# Side-chain requirements of a nanobody against a dioxygenase ferredoxin

## The target and its site

The target is the ferredoxin component of 3-phenylpropionate/trans-cinnamate dioxygenase from Marinagarivorans. Its site combines strands, loops and a short helical stretch, and the binder is a 120-residue nanobody.

Target sequence: MAFYALAKTNELTEGFKRSIKLPSIAVLIFVHENELYIIEDRCPHMDIPLVTGTLEASGDEGAIRCRAHGIAFNLATGKAEGMWADTLNCLNAFVPVYRDYTVGIDIDDADEDRE

Starting nanobody: QVQLQESGGGLVQAGGSLRLSCAASGSTSNIYLMGWYRQAPGKQRELVAHSFRNGNTEYADSVKGRFTISRDNAKNTVYLQMNSLKPEDTAVYYCNALSRLRNGRFRFYWGQGTQVTVSS

Structure prediction before any mutation:
């Protein structure tokens, strides 16, 4: 496991959104409706970056809609909404790790082969 | 759920002092930080101070040396001691808390705010 700092705790206000490229994946960290989310910055449908998508209210759960084909994903479950729910993988979500002034993620660093 | 209740705001002359309090209630065992933000009319909400569970703190540059945040973990209460107040400190002061939910997600909670007015 390696820790990757993604944001300062003091910048995590409503509407904050940042895409960060890590060695093996890109991650999207954002605050929507007072809740912090960290997901892979990749739409499950066609790998389009989700940073270009739209955050929507969906009751108390929220959704992110991919720009390319308009597929929305529920932020609480990661599941695609509507007809896509049974055909697409869920969002790849990460558990936030809090270290005082920073928030980030721990990920498996098995892919840090540099060659 | 976490509920936050601020108190201690008011009107004070420049150079004076106030102490704000914020009591947290509800599911308080997973609060990772408590703190204060402020918002003046027509401006964005800005950090004033954070108090982390481990005792570390941080402050906005504009208040360093004048404001002190402290925390009573037994009461789940955070305090902001505000000294050497200036008219530019006039704002609504909001308590906030960051709490871990089930499944590892984090949620921010906000109080209703308390007005601080600093006059010449």
């Amino acid at each position: 496991m390696a820790f990757y700092a993604l944001a300062k705790t003091n910048e995590l206000t409503e509407g904050f959104k940042r895409s960060i490229k890590l060695p093996s994946i890109a991650v999207l960290i954002f605050v929507h409706e007072n809740e912090l989310y960290i997901i892979e910055d990749r739409c499950p449908h066609m790998d389009i970056p989700l940073v270009t998508g739209t955050l929507e209210a969906s009751g108390d759960e929220g959704a992110i809609r991919c720009r390319a084909h308009g597929i929305a994903f529920n932020l609480a479950t990661g599941k695609a909404e509507g007809m896509w729910a049974d055909t697409l993988n869920c969002l790849n979500a990460f558990v936030p790790v809090y270290r005082d002034y920073t928030v980030g993620i721990d990920i498996d660093d098995a892919d840090e082969d540099r060659e | 759920q976490v509920q936050l209740q601020e108190s201690g705001g008011g009107l004070v002359q420049a150079g004076g002092s106030l102490r704000l309090s914020c009591a947290a209630s509800g599911s308080t065992s997973n609060i990772y930080l408590m703190g204060w933000y402020r918002q003046a009319p027509g401006k964005q909400r800005e950090l004033v101070a954070h108090s982390f569970r481990n005792g570390n703190t941080e402050y906005a540059d504009s208040v360093k040396g004048r404001f002190t945040i402290s925390r009573d973990n037994a009461k789940n209460t955070v305090y902001l001691q505000m000294n050497s107040l200036k008219p530019e400190d006039t704002a609504v002061y909001y308590c906030n808390a960051l709490s871990r939910l089930r499944n590892g997600r984090f949620r921010f909670y906000w109080g209703q705010g308390t007005q601080v007015t600093v006059s010449s």

Numbering is sequential along each chain and follows no antibody scheme. In the starting complex, the binder's CDR2 lies against target Thr9, Asn10, Asp100 and Tyr101, while CDR1 touches target Tyr98. CDR3 also covers Tyr98, pairs its backbone with target Asn34 and Leu36, and forms salt bridges with target Glu35.

All structures and binding outcomes here are predictions, with no experimental measurement behind them. Each mutant is made from, and compared with, the best design so far, called the template.

## Contact residues of CDR2 and CDR3

The E58R mutant is compared with the starting template, and its predicted binding is far worse. Binder Glu58 rests against target Tyr101, whereas the mutant has no reliable pose. Arginine is longer and reverses the charge, and either difference could be responsible.

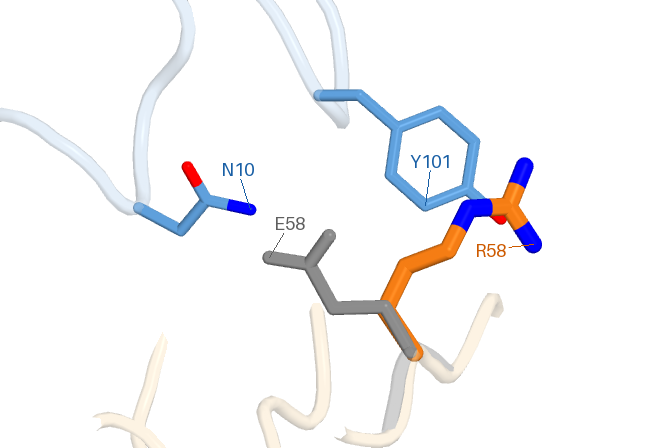
E58R laid onto the template's pose, with the old side chain in gray, the new one in orange, and target Asn10 and Tyr101 in blue. These views use one predicted model apiece and draw its polar contacts as dashes; the text counts only contacts that most of the models share.

F106R is flagged for a large predicted loss of affinity. Binder Phe106 lies on target Pro96 and Tyr98 while its backbone hydrogen-bonds to that of target Leu36. The mutant cannot be placed with confidence, plausibly because a charged group is costly to bury on this largely nonpolar surface.

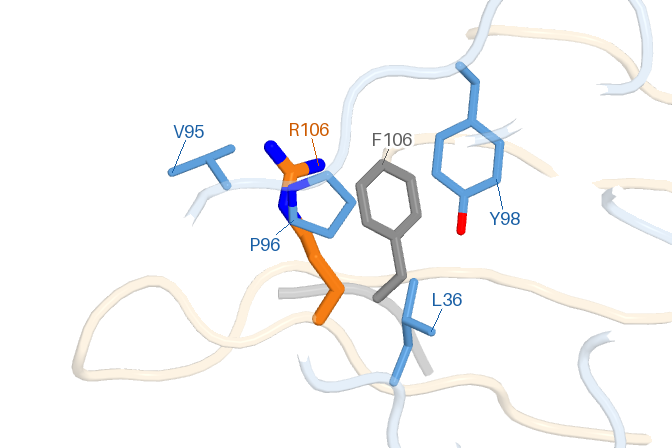
F106R with target Leu36, Val95, Pro96 and Tyr98.

In the model, the H50Y mutant seems to bind much less strongly than the template. Binder His50 sits against target Thr9 and Asn10, and no dependable complex emerges with tyrosine. The space beside this helical stretch may be too small for the larger ring.

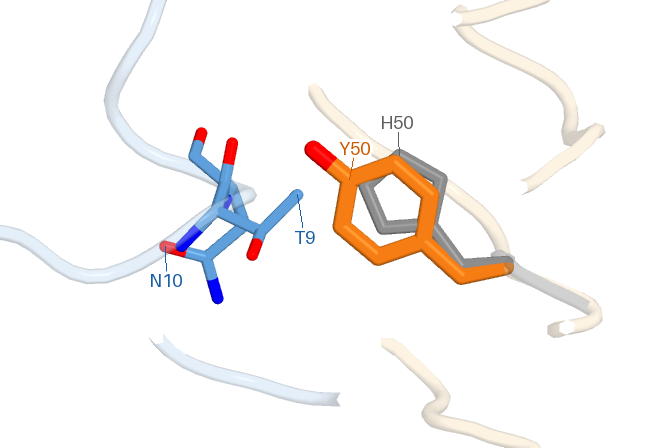
H50Y laid onto the template's pose, beside target Thr9 and Asn10.

R105Y is predicted to disfavor complex formation. Binder Arg105, in CDR3, forms a salt bridge with target Glu35, which neutral tyrosine cannot reproduce. The mutant's pose is uncertain, but the missing charge is a reasonable explanation.

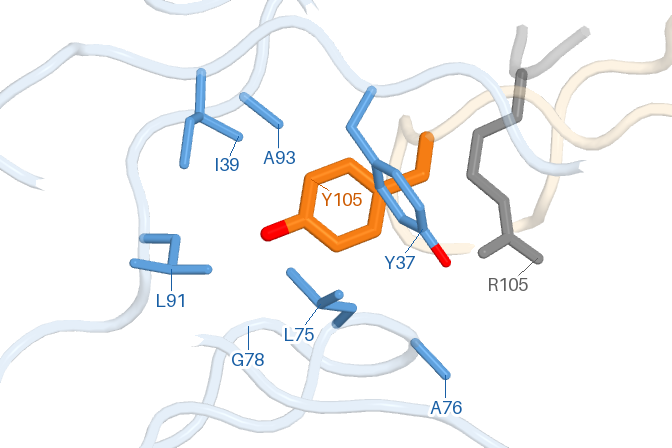
R105Y with target residues including Tyr37, Leu75 and Ala76.

Judged against the template, the E58L mutant's computed hold on the target is looser. Leucine could in principle take over the contact of binder Glu58 with target Tyr101, yet no convincing arrangement results. Nonpolar contact alone appears insufficient here.

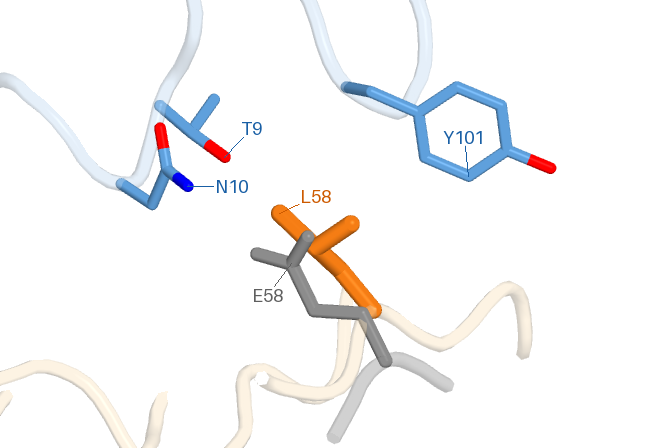
E58L with target Thr9, Asn10 and Tyr101.

Set beside the template, the F52R mutant is predicted to bind far worse. Binder Phe52, in CDR2, leans on target Asp100 and Tyr101. Arginine might have paired with the aspartate, but the mutant finds no settled pose, suggesting that the ring's fit matters more than a complementary charge.

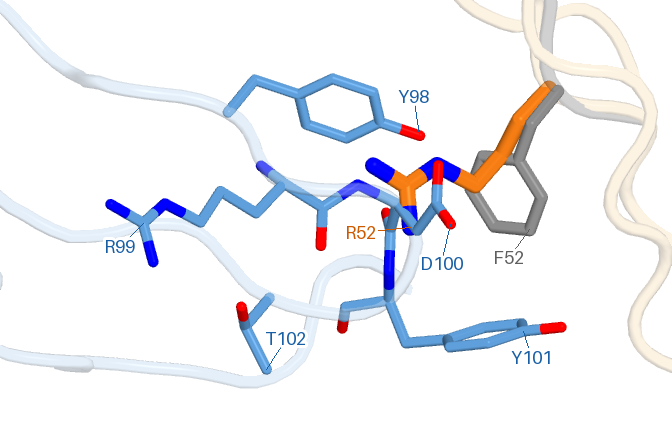
F52R laid onto the template's pose, with the target segment from Tyr98 to Thr102.

R105D is flagged for a steep drop in predicted affinity. The change removes the salt bridge from binder Arg105 and would put a carboxylate near target Glu35. No trustworthy pose is available, but repulsion would explain why aspartate fares worse than neutral tyrosine.

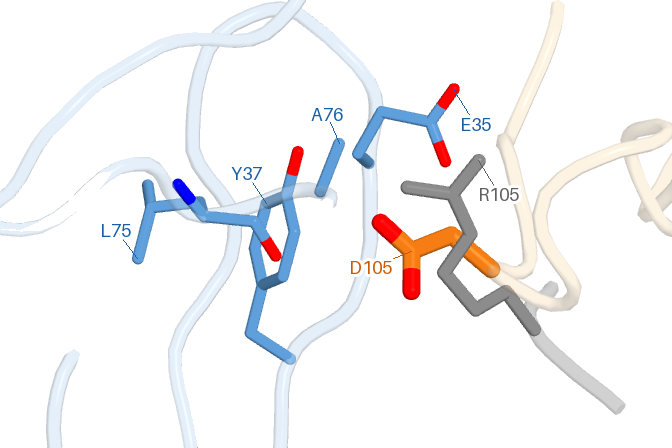
R105D with target Glu35, Tyr37, Leu75 and Ala76.

The N56F mutant seems, by prediction, to bind less strongly than the template. Binder Asn56 hydrogen-bonds to target Asp100, and the mutant's placement is unresolved. A phenyl ring has no donor to offer the carboxylate, and its bulk may add to the cost.

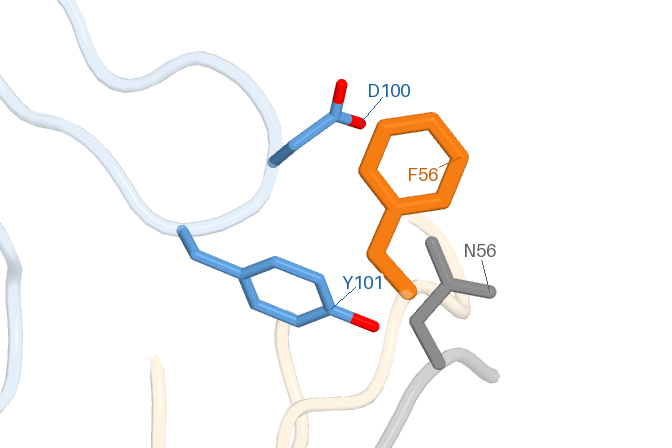
N56F with target Asp100 and Tyr101.

F52W is expected to disfavor complex formation. Tryptophan keeps the aromatic character with which binder Phe52 meets target Asp100 and Tyr101, but gives no reliable geometry. The penalty is smaller than for arginine, consistent with a site that prefers a ring but has limited room.

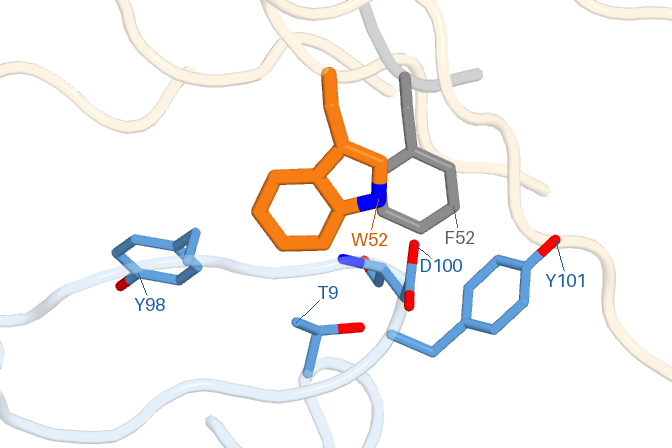
F52W with target Thr9, Tyr98, Asp100 and Tyr101.

## Loop positions around target Glu35 and Asp100

Relative to the template, the L101T mutant's modelled hold on the target is firmer. Binder Leu101, in CDR3, only grazes target Glu35, and threonine makes no persistent contact, so the contacts do not explain the gain. A small polar residue may simply suit this peripheral position better. L101T is carried forward.

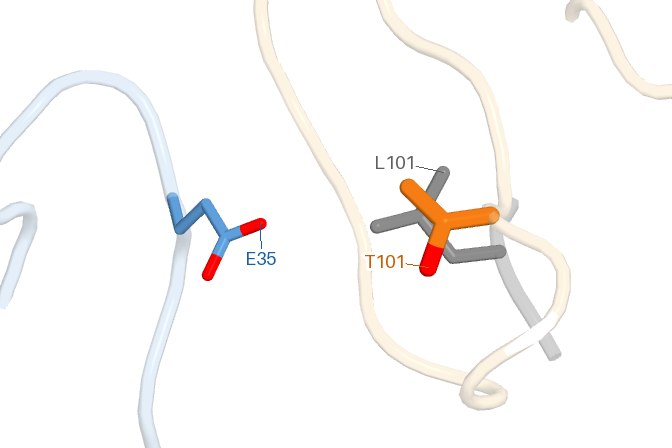
L101T with target Glu35.

The T57A mutant is assessed against this new template, and its predicted binding is worse. Binder residue 57 hydrogen-bonds to target Tyr101 through its backbone with either side chain. The contacts leave the loss unexplained, although β-branched threonine may help hold that backbone in an extended shape.

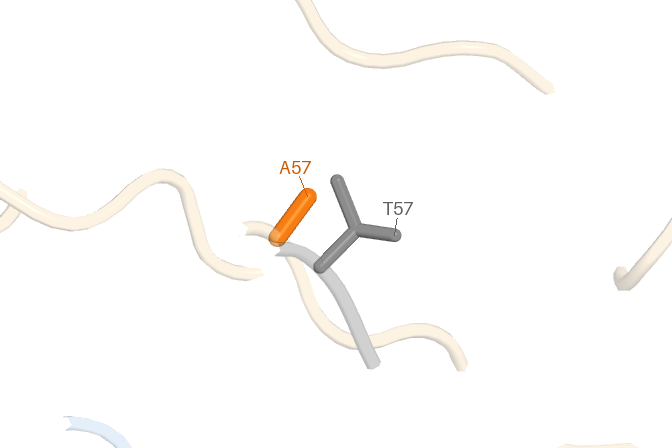
T57A, with no target residue close enough to be drawn.

N54G is flagged for a predicted gain in affinity. Binder Asn54 hydrogen-bonds to target Asp100, whereas glycine has no lasting contact with the target. Glycine allows backbone angles that are difficult for other residues, so a more relaxed CDR2 turn may outweigh the lost bond. N54G joins L101T in the template.

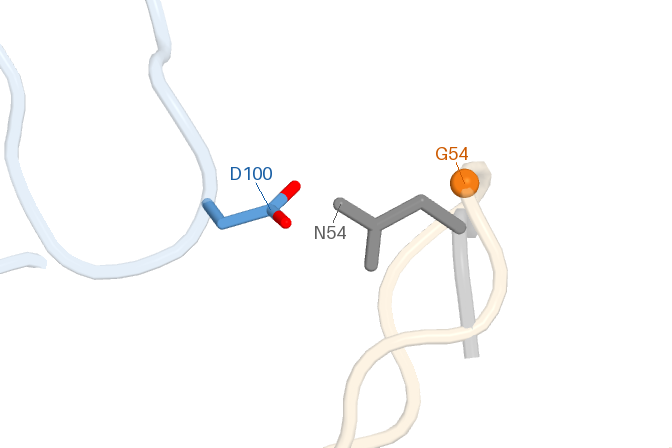
N54G with target Asp100.

## The surface from target Leu12 to Tyr101

As modelled, the F52Y mutant seems to bind less strongly than the template. Tyrosine keeps the contacts of binder Phe52 with target Asp100 and Tyr101 and also reaches target Thr9 and Tyr98. Binder His50, however, loses its contact with Thr9, so the added hydroxyl may gain its reach by disturbing a neighbor.

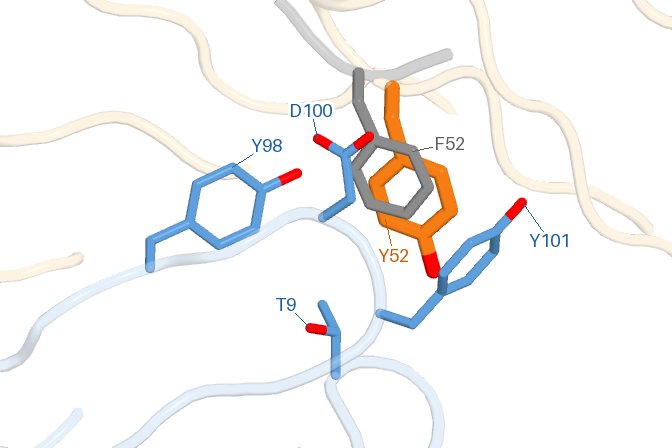
F52Y with target Thr9, Tyr98, Asp100 and Tyr101.

F108W is predicted to strongly disfavor complex formation. Binder Phe108, in CDR3, lies against target Leu12 and Asn34 and shares a backbone hydrogen bond with the latter. Tryptophan keeps that bond but exchanges the packing for contact with target Thr9 and a hydrogen bond to the Leu12 backbone. The indole is probably too large to sit where the phenyl ring does.

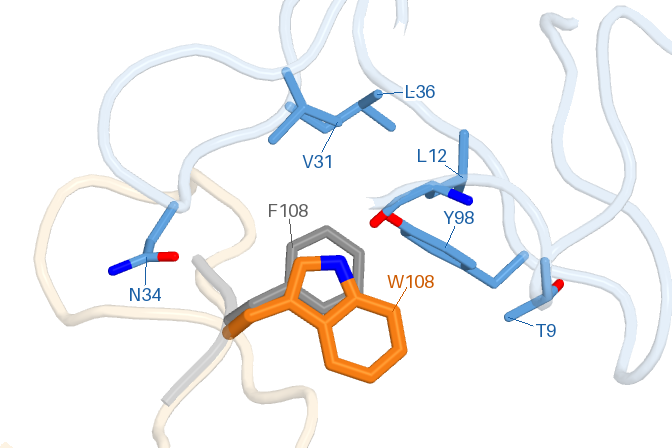
F108W with target Thr9, Leu12, Val31, Asn34, Leu36 and Tyr98.

Judged against the template, the N56T mutant's predicted grip is looser. Threonine preserves the hydrogen bond from binder position 56 to target Asp100 and adds packing against Asp100 and target Tyr101. These contacts do not account for the loss, but together with N56F the result suggests that asparagine's shape matters as well as its polarity.

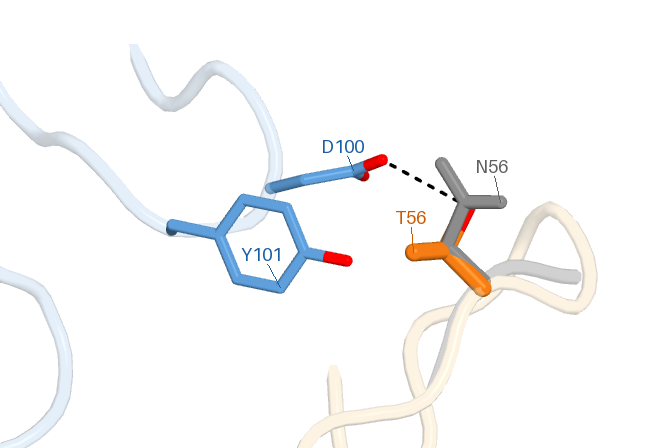
N56T with target Asp100 and Tyr101.

When the E58Y mutant is compared with the template, its computed binding is far worse. In this template binder Glu58 hydrogen-bonds to target Asn10 as well as touching Tyr101, and tyrosine leaves the complex poorly defined. Basic, aliphatic and aromatic replacements all lose, which points to a role for the carboxylate itself.

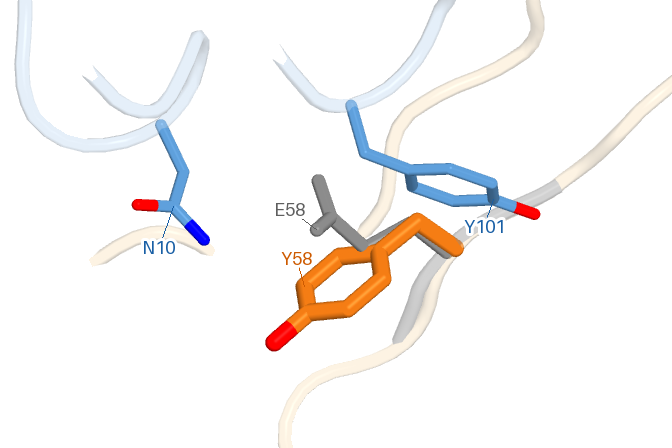
E58Y laid onto the template's pose, beside target Asn10 and Tyr101.

## CDR1 and CDR3 against the target's strands

Y32L is flagged for a rise in predicted affinity. Binder Tyr32, in CDR1, rests on target Tyr98, and leucine keeps this contact while its backbone gains a hydrogen bond to the same residue. Binder Phe106 also picks up packing against target Leu36 and Val103, although binder Arg107 loses a hydrogen bond to the backbone of target Glu33. The smaller side chain may let both loops settle more closely around Tyr98. Y32L enters the template.

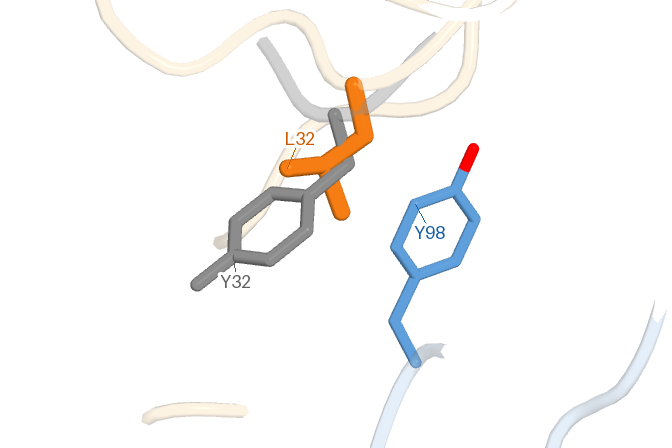
Y32L with target Tyr98.

The F108E mutant appears in the prediction to bind much less strongly than the template. Binder Phe108 now contacts target Leu12, Val31 and Asn34, whereas the mutant yields no credible pose. Burying a carboxylate against leucine and valine is probably the main cost.

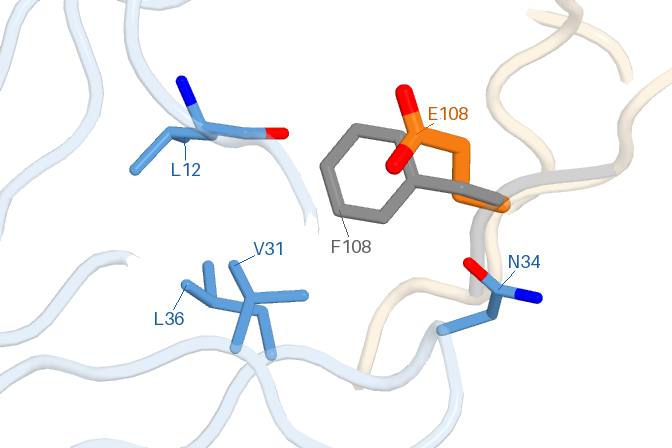
F108E laid onto the template's pose, with target Leu12, Val31, Asn34 and Leu36.

F108L is expected to favor complex formation. Leucine gives up the contact with target Leu12 but retains the packing against target Val31 and Asn34, along with the backbone bond to Asn34. Elsewhere, binder Leu33 comes to touch target Thr9. Given the tryptophan and glutamate results, a compact nonpolar side chain seems to seat the binder best. F108L is retained.

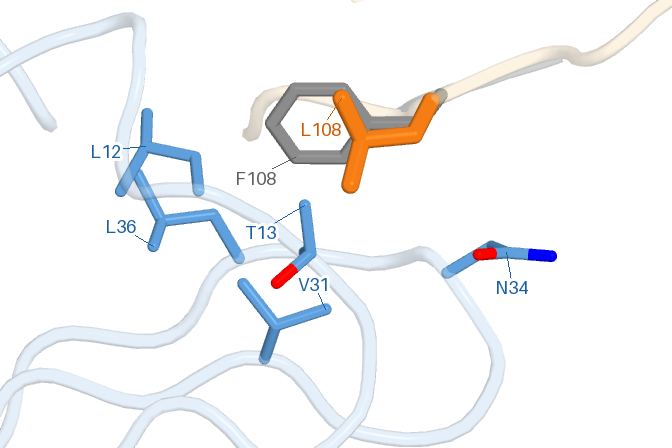
F108L with target Leu12, Thr13, Val31, Asn34 and Leu36.

## The interface as a whole

The best design overall is Y32L/N54G/L101T/F108L. It is predicted to bind far better than the starting nanobody, and its interface is modelled with confidence.

Final sequence: QVQLQESGGGLVQAGGSLRLSCAASGSTSNILLMGWYRQAPGKQRELVAHSFRGGNTEYADSVKGRFTISRDNAKNTVYLQMNSLKPEDTAVYYCNALSRTRNGRFRLYWGQGTQVTVSS

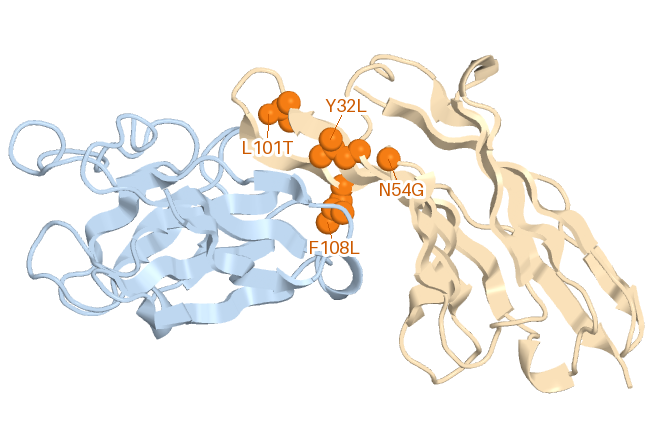
The final complex, with the target in pale blue, the binder in pale orange, and side chains that differ from the start as orange spheres.

In CDR3, the predictions favor backbone pairing with target Asn34 and Leu36, supported by nonpolar side chains. Binder Phe106 covers the patch formed by target Leu36, Pro96, Val97, Tyr98 and Val103, while binder position 108 does best with leucine against target Val31. Binder Arg105 and Arg107 supply positive charge to target Glu35, although only the first is tested by substitution. In CDR1, leucine is preferred to tyrosine at position 32, against target Tyr98.

In CDR2, the predictions favor keeping most of the original chemistry. Binder His50 and Glu58 meet target Asn10, binder Phe52 presents a plain phenyl ring to target Asp100 and Tyr101, and binder Asn56 and the Thr57 backbone hydrogen-bond to that same loop. At the margins, glycine at binder position 54 and threonine at 101 are favored without steady target contacts.

The changes to avoid in the binder are larger rings at 50, 52 and 108, charges at the packing positions 52, 106 and 108, and loss of the existing charges at 58 and 105. Added contacts do not guarantee better predicted binding, as F52Y and N56T show. Every retained change makes a side chain smaller, but smaller residues at 56 and 57 are disfavored, so trimming helps only at particular positions.